Design review: an antibody Fv against a Chryseobacterium RelE/ParE family toxin

Target, a type II toxin-antitoxin system toxin or possibly one domain of it: MKSAVNMLIEITEKAEQDLEKIDEYLLNRWNNKVLINFYDQLESVLENIASGKIVYQSFENSDYSKVLISKHNTLVYHKSLEKITILRIINNFQSEEKKKL

Starting Fv: VH: QVQLVQSGAEVKKPGASVKVSCKASGYTNFRLVISWVRQAPGQGIEWMGWIDLKSGDTNYAQKVQGRVTMTTDRSTSTAYMDLRSLRSDDTAVYYCARDFAINTDVIVLYLQLRVWGQGTTVTVSS VL: DVVMTQSPLSLPVTLGQPASISCRSSQSLLDSYGLTFLNWFQQRPGQSPRRLIYKASSRASGVPDRFSGSGSGTDFTLKISRVEAEDVGFYYCMQNLQLPLTFGGGTKVEIK

In silico complex, binder last:
């Protein structure tokens, strides 16, 4: 038996822009197969965060958490009692300047 | 968990209209596409179209073109499907299903109908 | 429109035994990148459909590993290695290579 908390999940304008760039990058550099797999992984991670299945890692010097979507992307989020706010979806191999919140 | 919550059952007469709602509970400001499908008693599943909740862009199945209008209310993350000039063969359970919206011209390749609403029974009888 | 044909229409099975459902498309569902745009859905009695399989052979999250999909081109199979009581219901294939999305006619799985 599992009790799941109904969490609201919202996305910031910055994180939405991150997704648009990921869409463009994966379509131009790779293909539909890679992009479909990315969204499958994203959905799985969101389900796990909402259900409490993922052990949270704190982002150093902040109240934010991070979790791998894949080898290539990290979801940065804030979880409150009532909602999860997706702050960034970053590429793990990009420069540190582009990973800034 | 993200859920799709649909409006309640409807009983209509031929020639009337019905408007079914589908709220994407648990997601706010998120990029979603809502597909509408229907399942008549003793019949298979028929796709009716999709709507992008952010842009309002739509694509309608040819069989229902001219009788269907899909709209959205972004403030409530709710999609609507309005079917006009109802006939007895429009009697069905109407489902919404969602996928993530992707910025691409080939959105169909990403329509896997990942999450479904509970269904809305529409009965058209004289 | 891509026509999707399922067989059998009705599949009575014994608990614990395998079940196999066939789906055929009127055209290839393979794209130029090697993806196959075929999905399987389960609809338990009184419930809405849920996604079981996508890309012909990938299991959706939370789907038991007794479900497997196979096939390519135009011929596809959903297998249940050991049928359980909760597997009763209707199963549908669907293609998403091109609009309109089209479904097979469905297969009713029931315990005999």

The site combined a strand carrying Ile9, Glu10 and Ile11 with a helical face, where Leu35, Ile36, Tyr39 and Leu46 lay among acidic residues such as Asp40 and Glu43. CDR-H1 ran along the strand, while CDR-H3, CDR-H2 and the light chain met the helices and the loop residue Asn31. Binder residues are prefixed H: (heavy) or L: (light) and numbered sequentially along each chain; unprefixed residues are the target's.

All structures and binding outcomes here were computed, not measured. Each design was made from, and compared with, the best design so far, and its substitutions were dropped unless noted.

Design 1. H:Asn29Leu replaced a CDR-H1 residue that only grazed Ile11 and Glu16. Predicted affinity decreased sharply, and the Fv could not be placed with confidence. Such slight contacts do not explain the loss; the asparagine may have helped shape the loop.

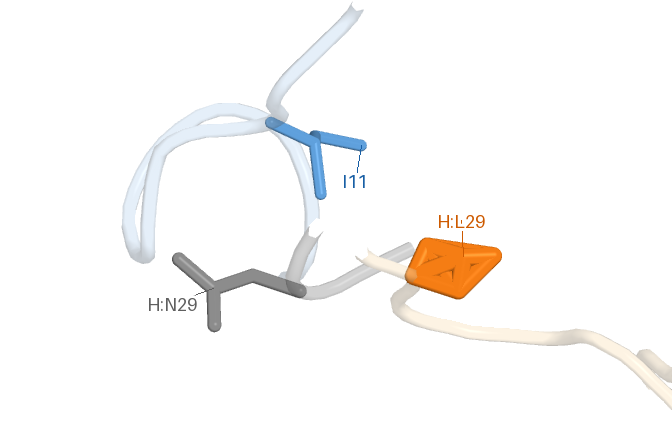
H:Asn29Leu near Ile11, with the variant laid onto the earlier pose, the old side chain gray, the new one orange and target residues blue. In every panel, a dashed line is a polar contact in that particular model; the text follows the consensus of the predictions, so the two can differ.

Design 2. L:Leu35Thr changed a CDR-L1 leucine that rested against Asn32, Lys33 and Ile36. The modelled interface deteriorated. Threonine made no lasting contact and the pose shifted, costing H:Thr28 its contacts with Glu10 and Ile11, and H:Phe30 its contact with Leu46. A short, polar, beta-branched side chain probably could not fill the leucine's place.

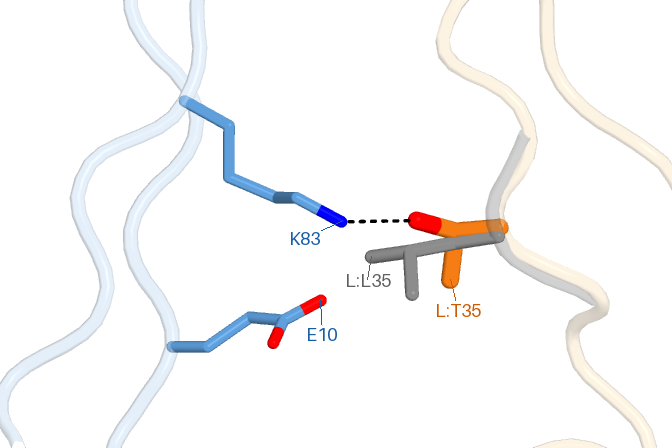
L:Leu35Thr with Glu10 and Lys83, the old binder laid onto the new pose.

Design 3. H:Arg114His altered the CDR-H3 arginine that formed a salt bridge with Asp40. The design was less likely to bind, by the model. It adopted a different pose, with the histidine hydrogen-bonded to Glu16. Histidine is shorter and mostly uncharged, so it probably could not hold the Fv against Asp40.

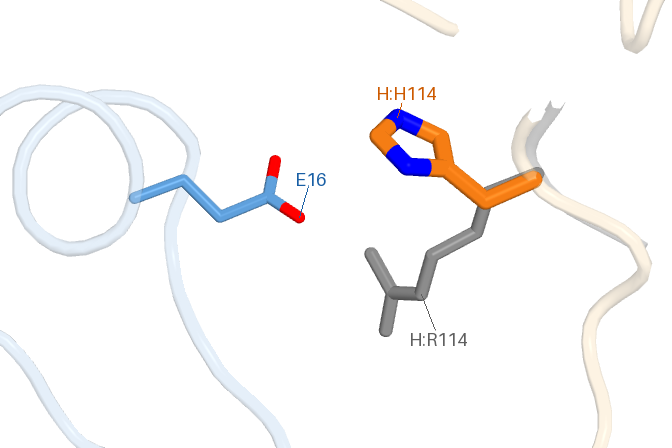
H:Arg114His with Glu16, the old binder laid onto the new pose.

Design 4. H:Tyr27Ile exchanged a CDR-H1 ring that lay against Ile9. The modelled interface deteriorated severely, leaving no reliable pose. Hydrophobicity alone seemed insufficient here, perhaps because the broad ring both covered Ile9 and supported the loop.

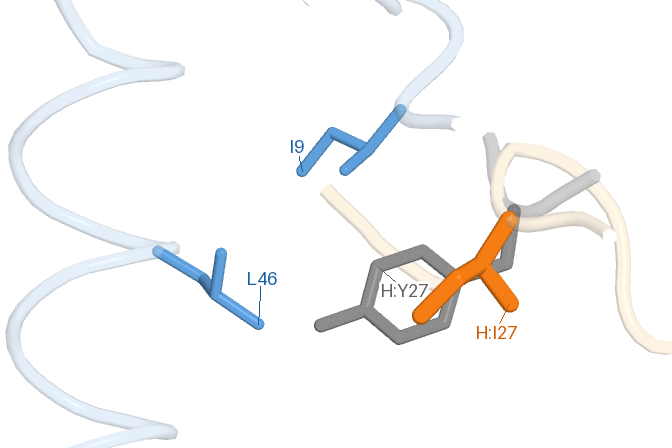
H:Tyr27Ile with Ile9 and Leu46.

Design 5. H:Tyr110Leu + H:Gln112Tyr changed CDR-H3, where the tyrosine contacted Leu35 and Ile36 and the glutamine brushed Ile36 and Asp40. By the model, this design was far less likely to bind, and its placement was uncertain. Losing the ring at H:110 or crowding H:112 could each have been responsible.

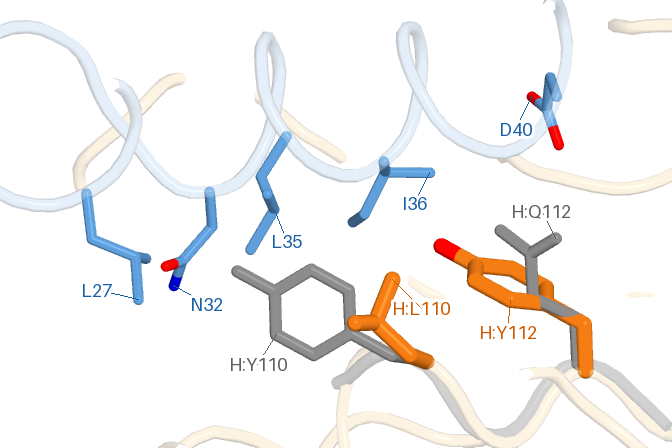
H:Tyr110Leu + H:Gln112Tyr with Leu27, Asn32, Leu35, Ile36 and Asp40.

Design 6. H:Phe30Arg replaced the CDR-H1 phenylalanine nestled against Ile11 and Leu46. A large decrease in predicted affinity followed, and no dependable pose emerged. Although the wider site was acidic, this patch was hydrophobic, and burying a charge there was probably costly.

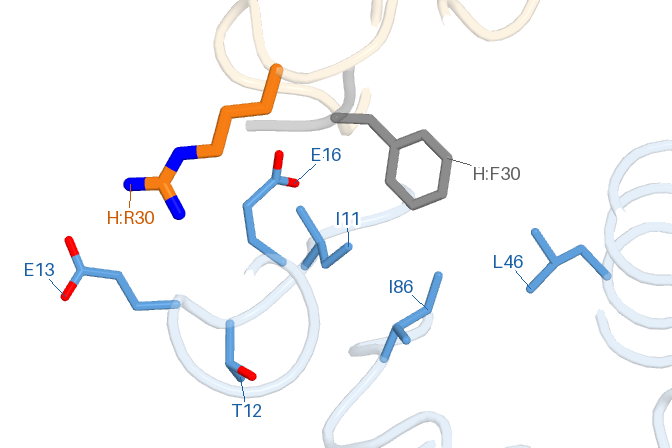
H:Phe30Arg with Ile11, Thr12, Glu13, Glu16, Leu46 and Ile86.

Design 7. L:Tyr33Leu substituted the CDR-L1 tyrosine that leaned on Asn31. Predicted affinity decreased. Leucine kept that contact and reached Lys33, adding a backbone hydrogen bond, while H:Val2 met Ile9. However, H:Ile102 left Asp23 and H:Tyr110 left Leu35, so the local gains may have come at the expense of CDR-H3 seating.

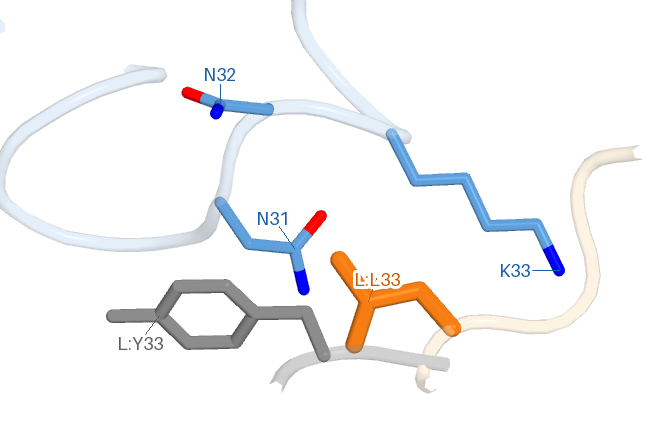
L:Tyr33Leu with Asn31, Asn32 and Lys33.

Design 8. H:Leu109Val + H:Tyr110His changed neighbouring CDR-H3 residues, the first touching Asn32 and the second Leu35 and Ile36. The modelled interface deteriorated greatly, and no pose could be trusted. Both replacements were smaller and histidine was also more polar, which may have uncovered the hydrophobic helix surface; their effects could not be separated.

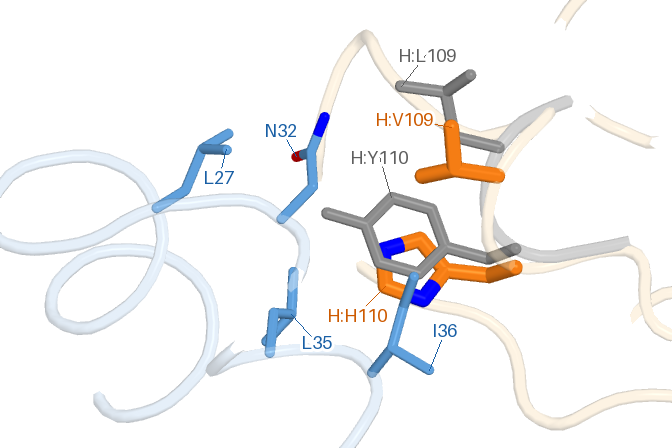
H:Leu109Val + H:Tyr110His with Leu27, Asn32, Leu35 and Ile36.

Design 9. H:Asn103His + L:Leu35Ile altered a CDR-H3 asparagine that skimmed Asp23 and Leu27, and the leucine against Asn32, Lys33 and Ile36. The design was probably less likely to bind, by the model. Histidine settled against Asp23 and Glu24, while isoleucine kept Lys33 and Ile36 but lost Asn32. H:Ile102 moved from Asp23 to Leu35, H:Tyr110 traded Leu35 for a hydrogen bond to Asp40, and H:Asn29 bonded to the Ile11 backbone. These mixed changes gave no clear cause, although isoleucine shares threonine's beta-branching.

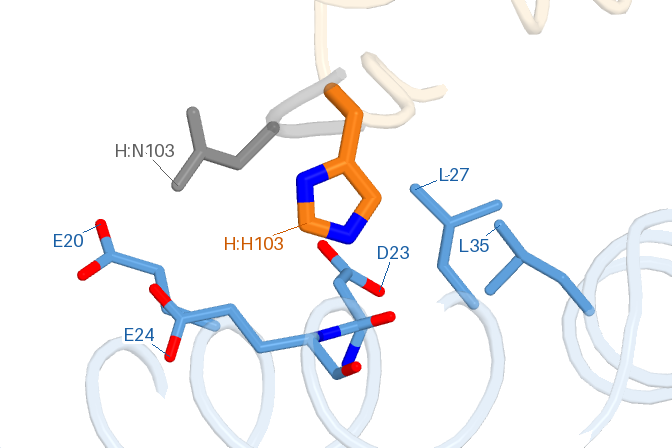
H:Asn103His with Glu20, Asp23, Glu24, Leu27 and Leu35.

Design 10. L:Tyr33Met again replaced the ring beside Asn31. The modelled interface deteriorated. Methionine made only glancing contact with Asn31. Together with the leucine result, this suggested that a flat aromatic side chain suited this polar loop better than an aliphatic one.

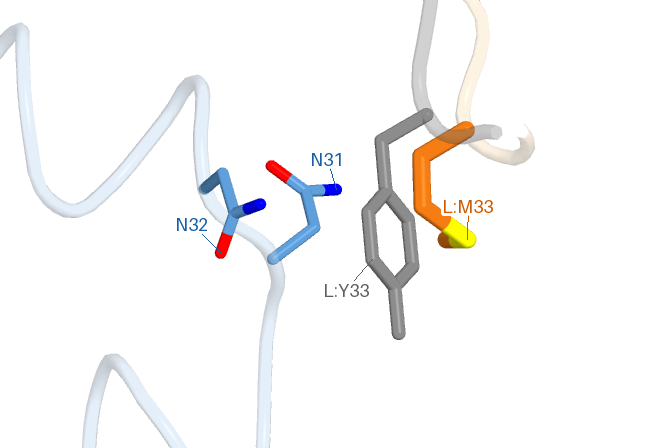
L:Tyr33Met with Asn31 and Asn32.

Design 11. H:Tyr110Met changed only the tyrosine lying on Leu35 and Ile36. Predicted affinity decreased steeply, and the model found no convincing pose. Losing this tyrosine was thus enough to produce a decline like those in designs 5 and 8. Its large, rigid ring apparently covered the helix in a way that the replacements could not.

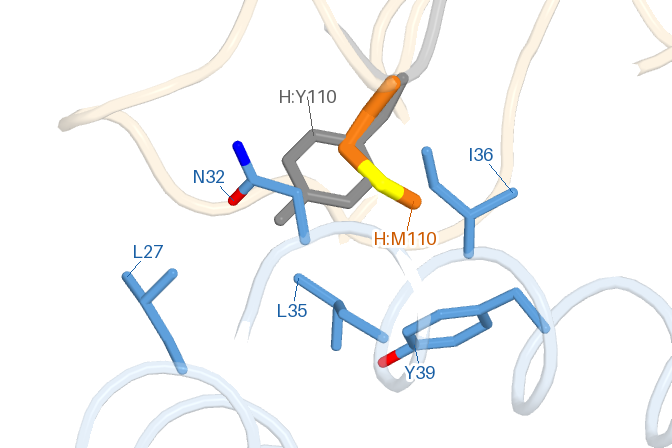
H:Tyr110Met with Leu27, Asn32, Leu35, Ile36 and Tyr39.

Design 12. H:Thr28Lys changed a CDR-H1 residue that touched Glu10 and made backbone-to-backbone hydrogen bonds with Ile9 and Ile11. Predicted affinity increased, and this became the best design so far. Lysine kept the same contacts, while H:Ile102 lost Asp23, so the contacts did not explain the gain. A positive charge near Glu10 may have helped, although no salt bridge appeared.

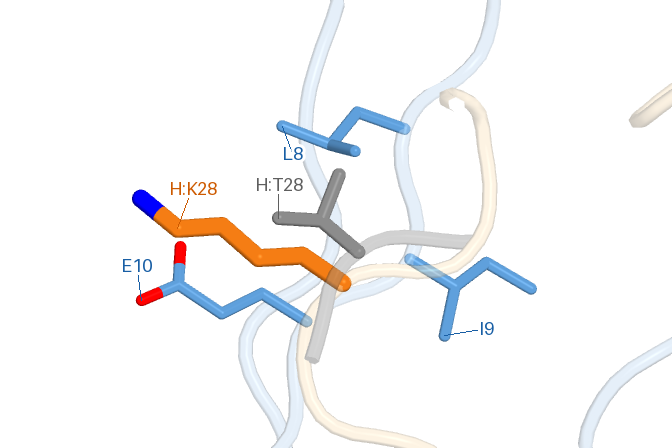
H:Thr28Lys with Leu8, Ile9 and Glu10.

Design 13. H:Ile102Pro, added to H:Thr28Lys, replaced a CDR-H3 residue that by then touched only Tyr39. The modelled interface improved, and the proline was carried forward. It contacted Asp23 and Leu35 as well as Tyr39, and H:Gln112 gained a hydrogen bond to Asp40. The compact ring may have stiffened the loop in a shape that fitted the helices.

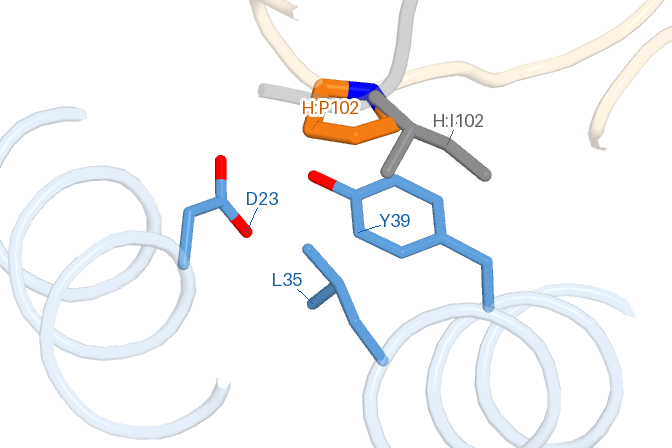
H:Ile102Pro with Asp23, Leu35 and Tyr39.

Design 14. H:Gly26Leu + H:Phe100Trp changed a CDR-H1 glycine paired with the Ile9 backbone and a CDR-H3 ring set against Tyr39, Glu43 and Leu46. This design was more likely to bind, by the model, and both substitutions were kept. Leucine preserved the pairing and reached Asn6; tryptophan preserved the packing and hydrogen-bonded to Glu43. Backbone hydrogen bonds also linked H:Gln1 to Asn6 and H:Asn103 to Asp23. H:Leu109 moved from Ile36 to Asn32, H:Pro102 lost Asp23, and H:Tyr110 lost Tyr39. Wider coverage near the strand and the indole's hydrogen-bond donor could each have helped, but neither was tested alone.

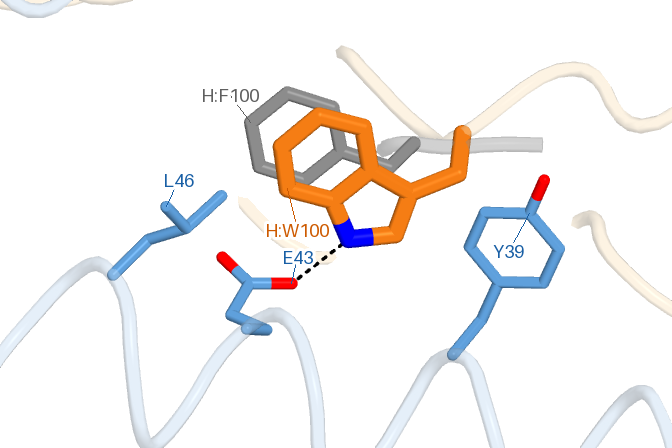
H:Phe100Trp with Tyr39, Glu43 and Leu46.

Design 15. H:Lys54Tyr replaced the CDR-H2 lysine that formed salt bridges with Glu16 and Glu20. Predicted affinity was essentially unchanged, and the lysine stayed. Tyrosine found no persistent contact, which suggested that these salt bridges contributed little, perhaps because water competed for the charges.

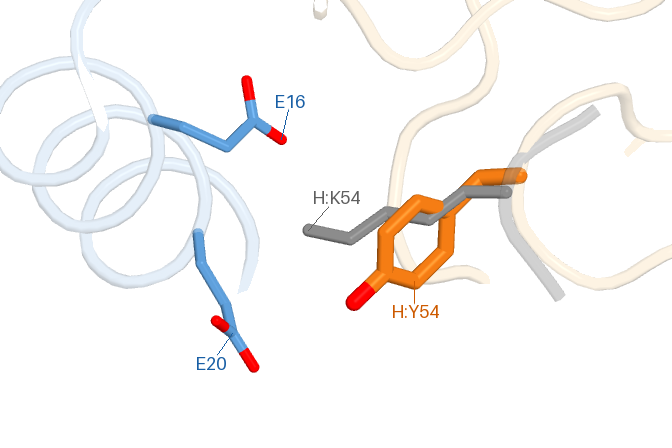
H:Lys54Tyr with Glu16 and Glu20.

Design 16. L:Tyr33Val + L:Tyr54Arg changed the CDR-L1 tyrosine, which by then touched Asn31 and Lys33 and made a backbone hydrogen bond to the latter, and a framework tyrosine against Asp40. The modelled interface deteriorated. Valine kept the packing but not the hydrogen bond. Arginine formed a salt bridge with Asp40, while H:Trp100 lost its hydrogen bond to Glu43. The decline fitted the earlier results at L:33, though the arginine's share remained unknown.

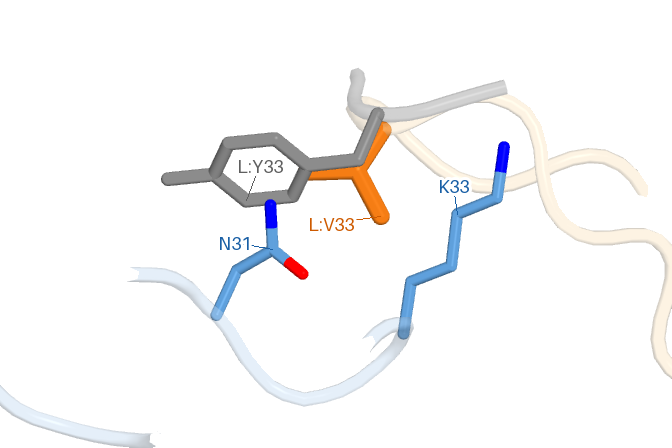
L:Tyr33Val with Asn31 and Lys33.

The best overall was design 14, carrying H:Gly26Leu + H:Thr28Lys + H:Phe100Trp + H:Ile102Pro. By the model, it was far more likely to bind than the starting Fv, and its interface was predicted with confidence.

Final Fv: VH: QVQLVQSGAEVKKPGASVKVSCKASLYKNFRLVISWVRQAPGQGIEWMGWIDLKSGDTNYAQKVQGRVTMTTDRSTSTAYMDLRSLRSDDTAVYYCARDWAPNTDVIVLYLQLRVWGQGTTVTVSS VL: DVVMTQSPLSLPVTLGQPASISCRSSQSLLDSYGLTFLNWFQQRPGQSPRRLIYKASSRASGVPDRFSGSGSGTDFTLKISRVEAEDVGFYYCMQNLQLPLTFGGGTKVEIK

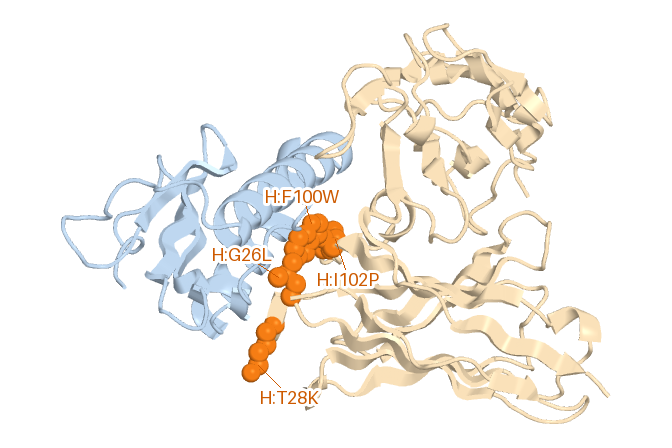
The final complex, with the target pale blue, the binder pale orange and the side chains that differ from the start as orange spheres.

Along the target's strand, the predictions favored backbone pairing of H:26 and H:28 with Ile9 and Ile11, a lysine at H:28 beside Glu10, and asparagine over leucine at H:29. The aromatic rings of H:Tyr27 and H:Phe30 covered the hydrophobic patch of Ile9, Ile11 and Leu46.

On the helices, they favored tyrosine at H:110 over Leu35 and Ile36, proline at H:102 against Leu35 and Tyr39, and arginine at H:114 facing Asp40 and Glu43. Tryptophan at H:100 and leucine at H:26 were favored as a pair. In the light chain, the model preferred tyrosine at L:33 beside Asn31 and leucine at L:35 against Ile36.

The predictions argued against swapping the interface tyrosines at H:27, H:110 and L:33 for aliphatic residues, putting a charge at H:30, or using a short polar residue at L:35. The value of a salt bridge depended on its position: replacing H:Arg114 lowered predicted affinity, whereas replacing H:Lys54 made little difference.